# Side-chain changes in a minibinder against a MarR family regulator

The starting design is a 78-residue minibinder that lays two helices against its target, a DNA-binding transcriptional regulator of the MarR family.

Target sequence: MSTPAEHPRHQLNEVVHSPVRFSIMAALAKAESLDFKDLRDAIQVSDSVLSKQLSILEKAEFVKIKKSFAGKFPRTSASLTVAGRDVWAAHLQTLREIAGG

Starting binder sequence: DESKGGLKKLAEAILEALALAMKATIKYTKEEFEDIFRRMREEGPENKELQKELKDLSEEFKSNMTFFGKYYMALANQ

The binder's first helix runs from the target's L34 and A42, across F22, to L95 and I98, ending beside target R9. Its second helix covers the target's P19, I43 and Q44. All structures and outcomes here come from computation, and none from an assay. Each candidate alters the current lead, the best binder up to that point.

## Y28E + L75I

Binder Y28 rests against the target's R9 and I98, and binder L75 against its I43 and Q44. After Y28E + L75I, the binder is predicted to hold the target more loosely than the start does. I75 keeps the same partners, while E28 gives up I98 and forms a salt bridge with R9. Binder E60 loses its own bridge to R9, so the new charge may merely replace an existing pairing at the cost of aromatic packing.

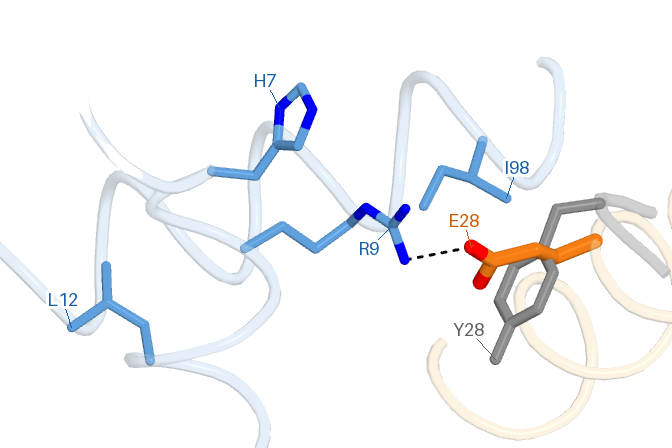
Y28E beside target H7, R9 and I98, with the old side chain gray, the new one orange and target residues blue. Only one of the repeated predictions is pictured each time, with dashes for its possible hydrogen bonds; the text follows the consensus of the predictions, so the two can differ.

## L20V + Q78S

Binder L20 lies against target L95 and R96, while binder Q78 grazes target Q44. With L20V + Q78S introduced, predicted affinity falls. V20 retains both neighbours, S78 meets Q44, and binder E16 gains a salt bridge to R96, but binder I14 leaves target A42. The shorter valine may fill its site less well, although its effect is not isolated.

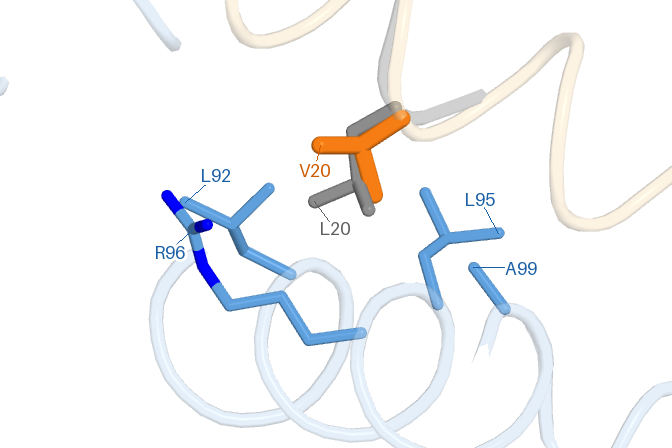
L20V among target L92, L95, R96 and A99.

## Y71L + L75I

Binder Y71 touches target P19, S23, I43 and V45 and hydrogen-bonds to the I43 backbone, with binder L75 alongside on I43 and Q44. With Y71L + L75I, the complex is expected to form more readily, and this candidate becomes the current lead. L71 settles on target P19 and V20, while I75 keeps its predecessor's contacts. A compact aliphatic group may suit this nonpolar patch well enough to outweigh the lost hydrogen bond.

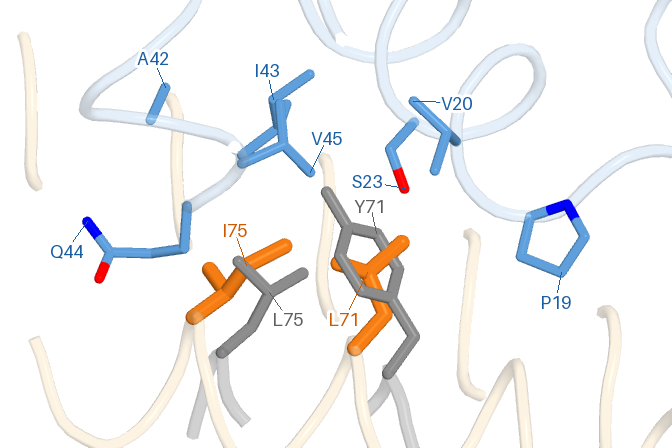
Y71L + L75I with target P19, V20, S23, I43 and Q44.

## A24L + A74Y

Binder A24 sits against target L95 and I98, and binder A74 only brushes target Q44. After A24L + A74Y, the modelled hold is far looser than the current lead's. The binder cannot be placed reliably, so its new contacts are unknown. Both changes add bulk, which makes crowding a plausible cause.

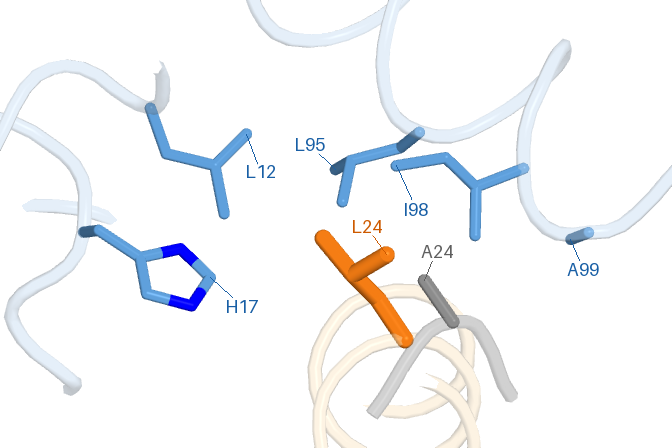
A24L near target L12, H17, L95 and I98.

## L18F + E32Y

Binder L18 contacts target F22, and binder E32 forms a salt bridge with target R9. With L18F + E32Y, computed affinity falls sharply. Both rings reach the same partners, but tyrosine cannot offset arginine's charge. Binder F68 also loses target F22, and binder L71 loses target P19, suggesting disturbed packing as well as a missing charge pair.

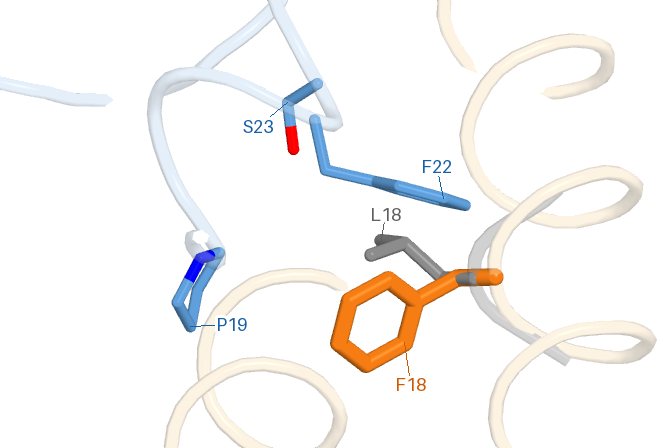
L18F beside target P19, F22 and S23.

## K27T + Q78S

Binder K27 leans on target I98, and binder Q78 now hydrogen-bonds to target Q44. Given K27T + Q78S, the complex is predicted to form about as readily, and neither change is kept. Both shorter residues still touch their partners, although the hydrogen bond disappears. That bond appears dispensable.

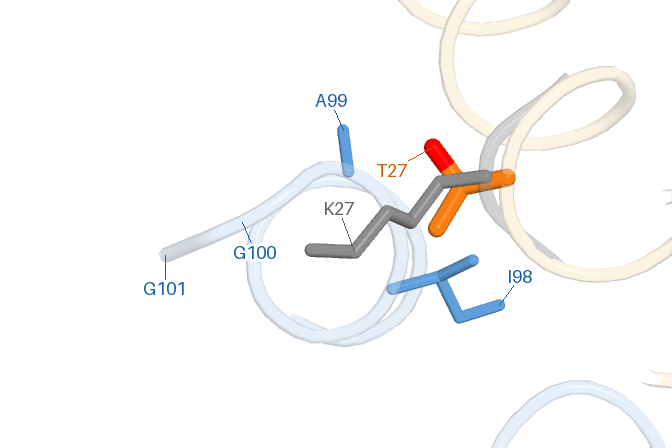
K27T near target I98, A99, G100 and G101.

## L10I + I75L

Binder L10 nestles among target A27, K30, L34 and A42, while binder I75 covers target I43 and Q44. After L10I + I75L, the binder is expected to hold on more loosely. L75 keeps those neighbours, but I10 trades A42 for target A31, and binder L7 moves from A42 to target D38. Reduced coverage of A42 could explain the loss, though the reversion at position 75 may contribute.

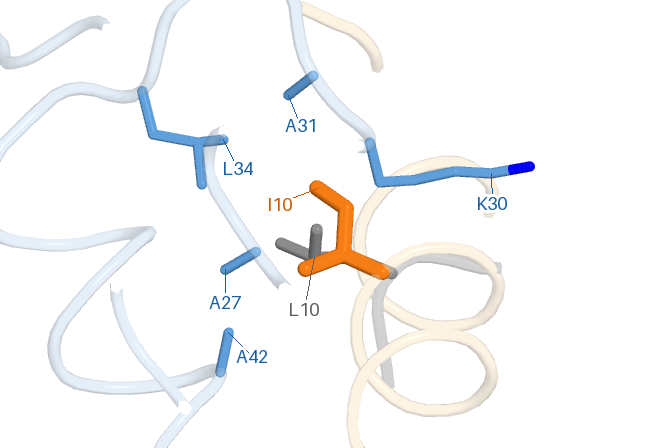
L10I among target A27, K30, A31, L34 and A42.

## E32M + I75R

Binder E32 pairs with target R9, and binder I75 adjoins target I43 and Q44. With E32M + I75R introduced, predicted affinity drops steeply. M32 touches R9 without a salt bridge, and R75 exchanges packing for a hydrogen bond to the backbone of target A42. That bond is probably poor compensation for losing both a charge pair and a hydrophobic contact.

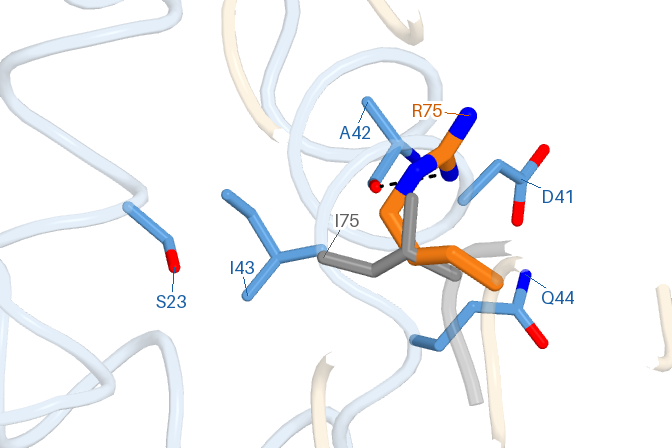
I75R beside target A42, I43 and Q44.

## E60D + F67M

In the current lead, E60 scarcely reaches target R9, and F67 rests on target P19. If the binder undergoes E60D + F67M, the complex is expected to form about as readily, leaving the lead unchanged. D60 has no lasting target contact, while M67 still meets P19. An aromatic ring seems unnecessary there.

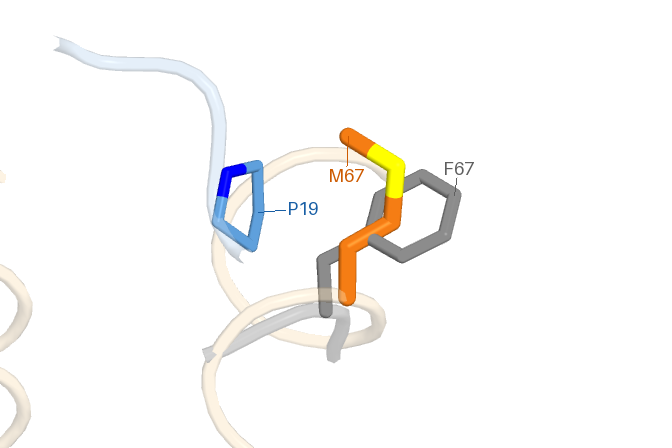
F67M beside target P19.

## N64D + Q78N

Binder N64 makes no persistent target contact, whereas binder Q78 hydrogen-bonds to target Q44. After N64D + Q78N, the predicted hold is about as tight as the current lead's, and the pair is set aside. D64 remains off the interface, and N78 touches Q44 without the bond, again suggesting that it contributes little.

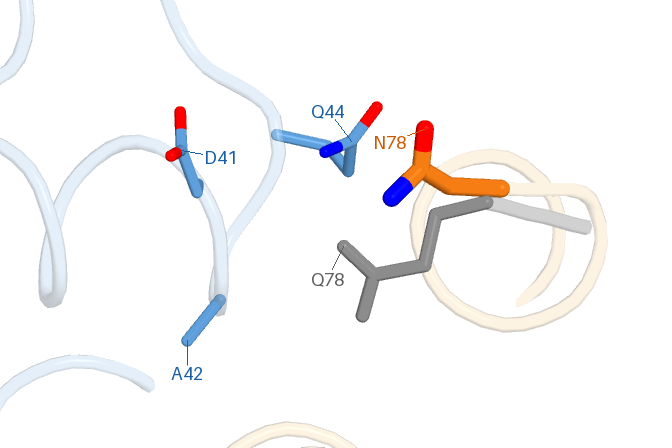
Q78N near target D41, A42 and Q44.

## A13S + L57Q

Binder A13 abuts target K30, and binder L57 has no regular partner on the target. With A13S + L57Q, computed affinity holds steady, and the current lead stands. S13 stays against K30, and Q57 just reaches target R9. Both sites are probably peripheral enough to accept polar groups.

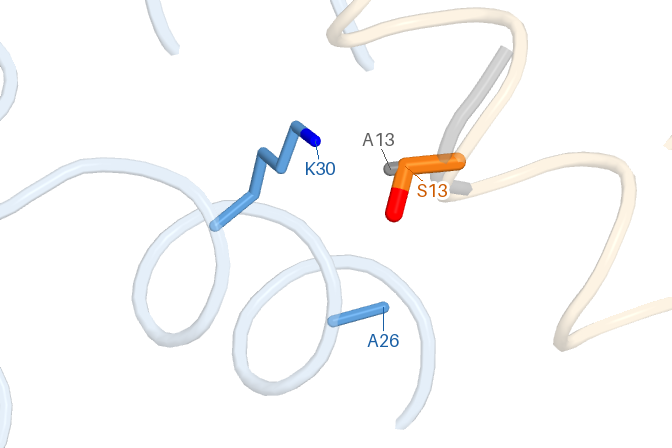
A13S beside target A26 and K30.

## A24S + F68N

Binder A24 faces target L95 and I98, while binder F68 spans target P19 and F22. With A24S + F68N, the complex is predicted to form less readily. S24 keeps its contacts and adds a hydrogen bond to the L95 backbone, but N68 loses F22. Either polar replacement may be a poor match for its hydrophobic surroundings.

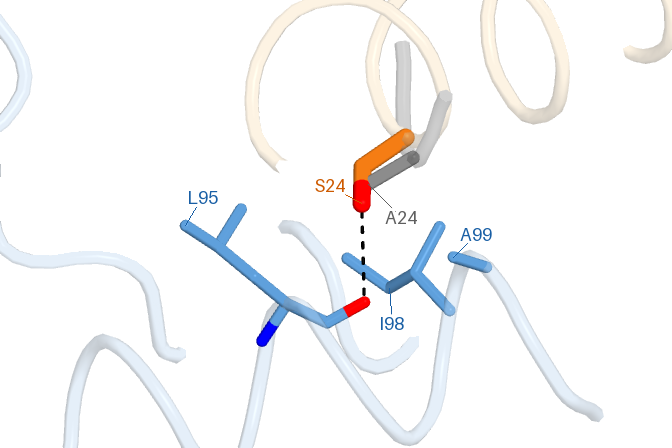
A24S with target L95, I98 and A99.

## Y28E + E32W

Binder Y28 lies across target R9 and I98, and binder E32 pairs with the same arginine. After Y28E + E32W, the binder is modelled as holding on far more loosely. No dependable arrangement of the complex emerges, so contacts cannot explain the result. It suggests that the ring and the acid cannot simply exchange places.

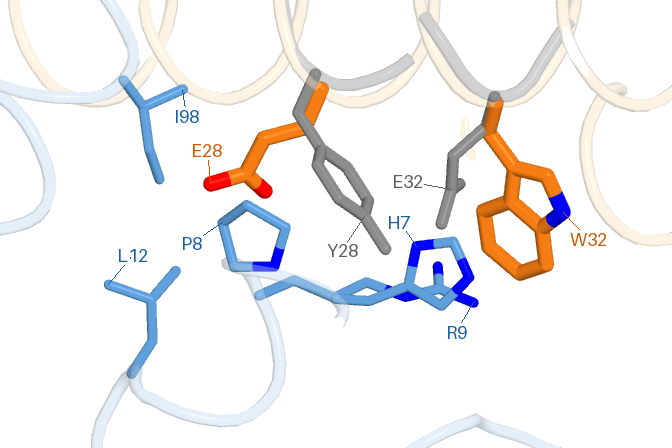
Y28E + E32W overlaid on the earlier design's pose, near target H7, R9 and I98.

## E2L + F68W

Binder E2, in a loop, has no settled target contact, while binder F68 covers target P19 and F22. With E2L + F68W introduced, predicted affinity rises, and both changes enter the current lead. L2 lies against target L34 and D38, with a hydrogen bond from its backbone to D38. W68 keeps the old contacts and extends to target H17 and S18. Either change could help by burying more surface.

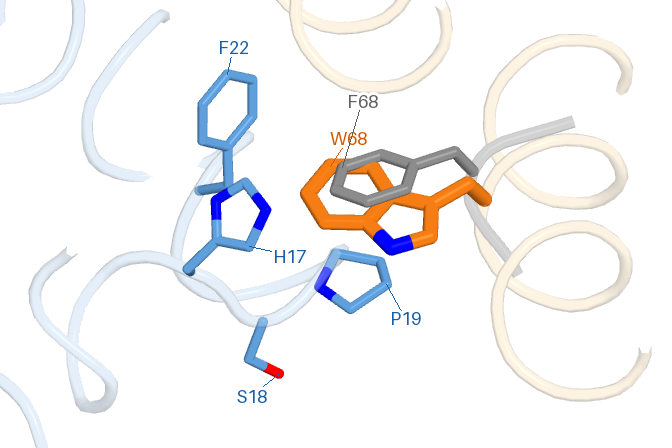
F68W with target H17, S18, P19 and F22.

## K27T + E60Y

Binder K27 contacts target I98, and in this lead binder E60 forms a salt bridge with target R9. Given K27T + E60Y, the complex is expected to form about as readily, and neither change is retained. T27 only skims target I98 and A99, and Y60 has no stable target contact. The bridge from position 60 thus seems expendable.

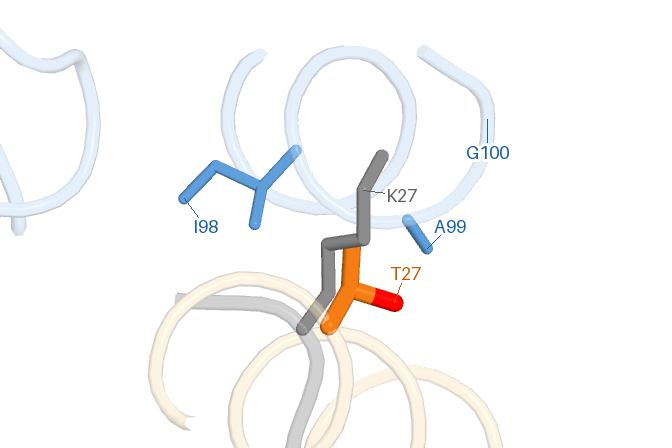
K27T beside target I98, A99 and G100.

## A24I + L71V

Binder A24 meets target L95 and I98, and binder L71 meets target P19 and V20. After A24I + L71V, the predicted hold is much looser. I24 additionally reaches target A99, but binder A17 loses target W88 and binder L20 loses target R96, while V71 retains only P19. Isoleucine may wedge the first helix away, and valine may be too short for its patch.

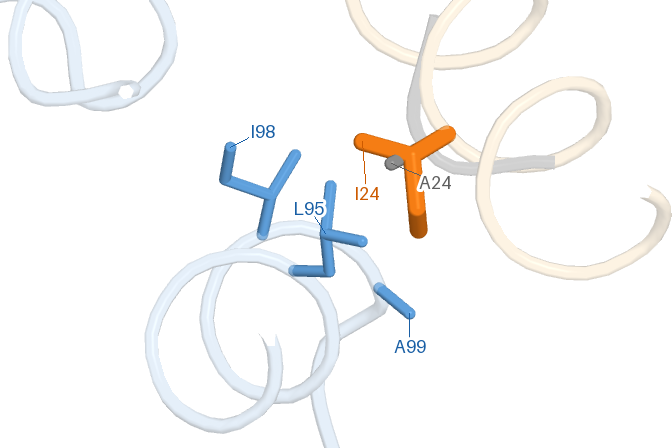
A24I against target L95, I98 and A99.

## S58A + A74S

Binder S58 lies off the interface, and binder A74 lightly touches target Q44. With S58A + A74S, modelled affinity is essentially unchanged, and the current lead stays. The new residues behave like the old ones, as is plausible for small changes outside the main contact area.

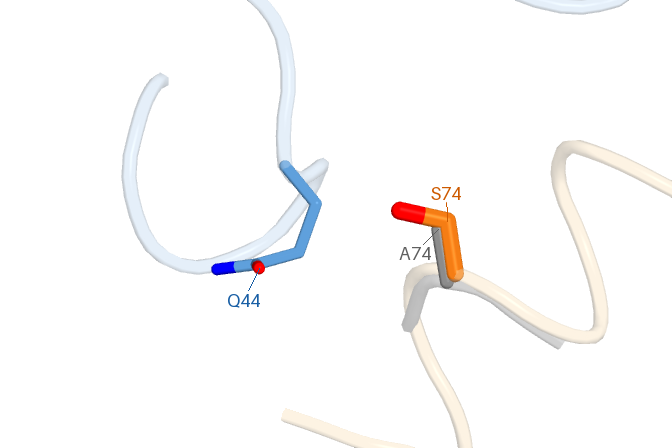
A74S beside target Q44.

## T25I + F67N

Binder T25 grazes target H17, and binder F67 lies on target P19. If the binder undergoes T25I + F67N, the complex is predicted to form more readily, making this the current lead. I25 presses against H17, which also gains a hydrogen bond from binder Y28, while N67 hardly reaches P19. Closer engagement of the histidine is a likely reason, though the two changes are not separated.

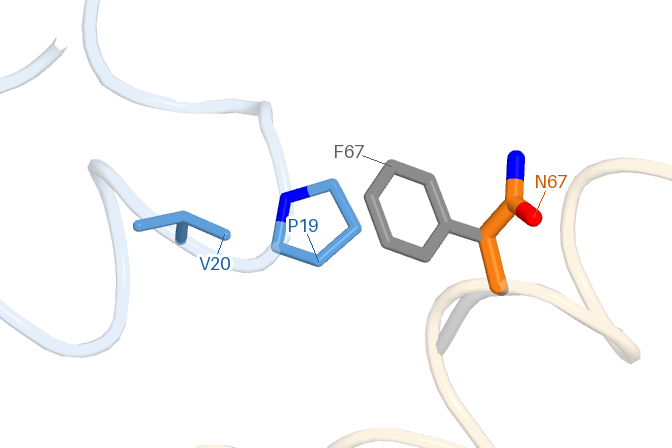
F67N near target P19 and V20.

## A17F + I75L

Binder A17 touches target F22 and W88, and binder I75 touches target I43 and Q44. After A17F + I75L, the binder is expected to hold on about as tightly, and the pair is not adopted. F17 adds target A26, K30 and L92, while L75 keeps the same neighbours. The added contacts may be worth little, or the change at position 75 may offset them.

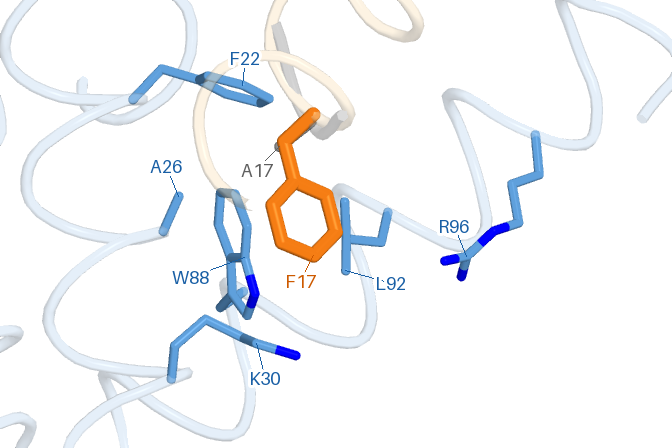
A17F among target F22, A26, K30, W88 and L92.

## E2L + T25I + F67N + F68W + Y71L + L75I

The best design overall carries these six changes. Its interface is modelled with confidence, and its predicted binding is far better than the start's.

Final binder sequence: DLSKGGLKKLAEAILEALALAMKAIIKYTKEEFEDIFRRMREEGPENKELQKELKDLSEEFKSNMTNWGKLYMAIANQ

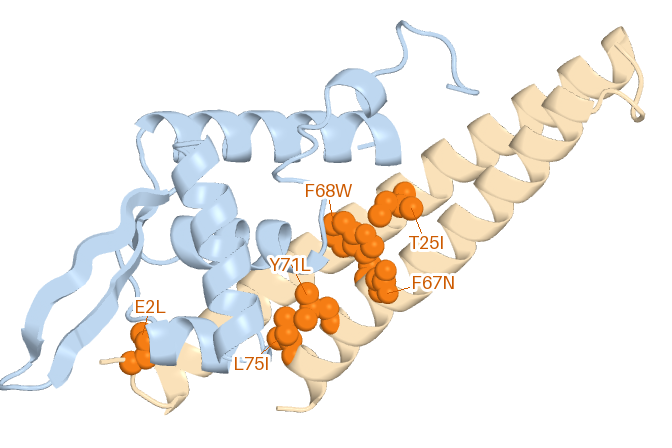
The final complex, with the target pale blue, the binder pale orange and side chains that differ from the start as orange spheres.

The predictions favor a hydrophobic face on the binder's first helix: L7, L10 and I14 around target A42, then A17, L18 and A21 over target F22, and L20 and A24 against target L95. Beyond these, they favor an aliphatic I25 and an aromatic Y28 at target H17, with an acidic E32 opposite target R9. On the second helix, the preferred set is a large aromatic at 68 over target P19 and F22, leucine at 71 on target P19 and V20, and a branched hydrophobic residue at 75 on target I43. Leucine at binder position 2 adds contact with target L34 and D38.

Because changes come in pairs, these individual preferences remain inferences. The clearest things to avoid are a bulky residue at binder position 24 and loss of the acid at 32, both of which always accompany large predicted losses. Glutamate at 28, asparagine at 68, valine at 20 or 71, isoleucine at 10, serine at 24 and arginine at 75 also occur only in poorer candidates. Binder positions 27, 60, 67 and 78 appear more tolerant. Overall, the predictions favor well-fitted nonpolar side chains and a preserved charge pair with target R9 over simply adding contacts or hydrogen bonds.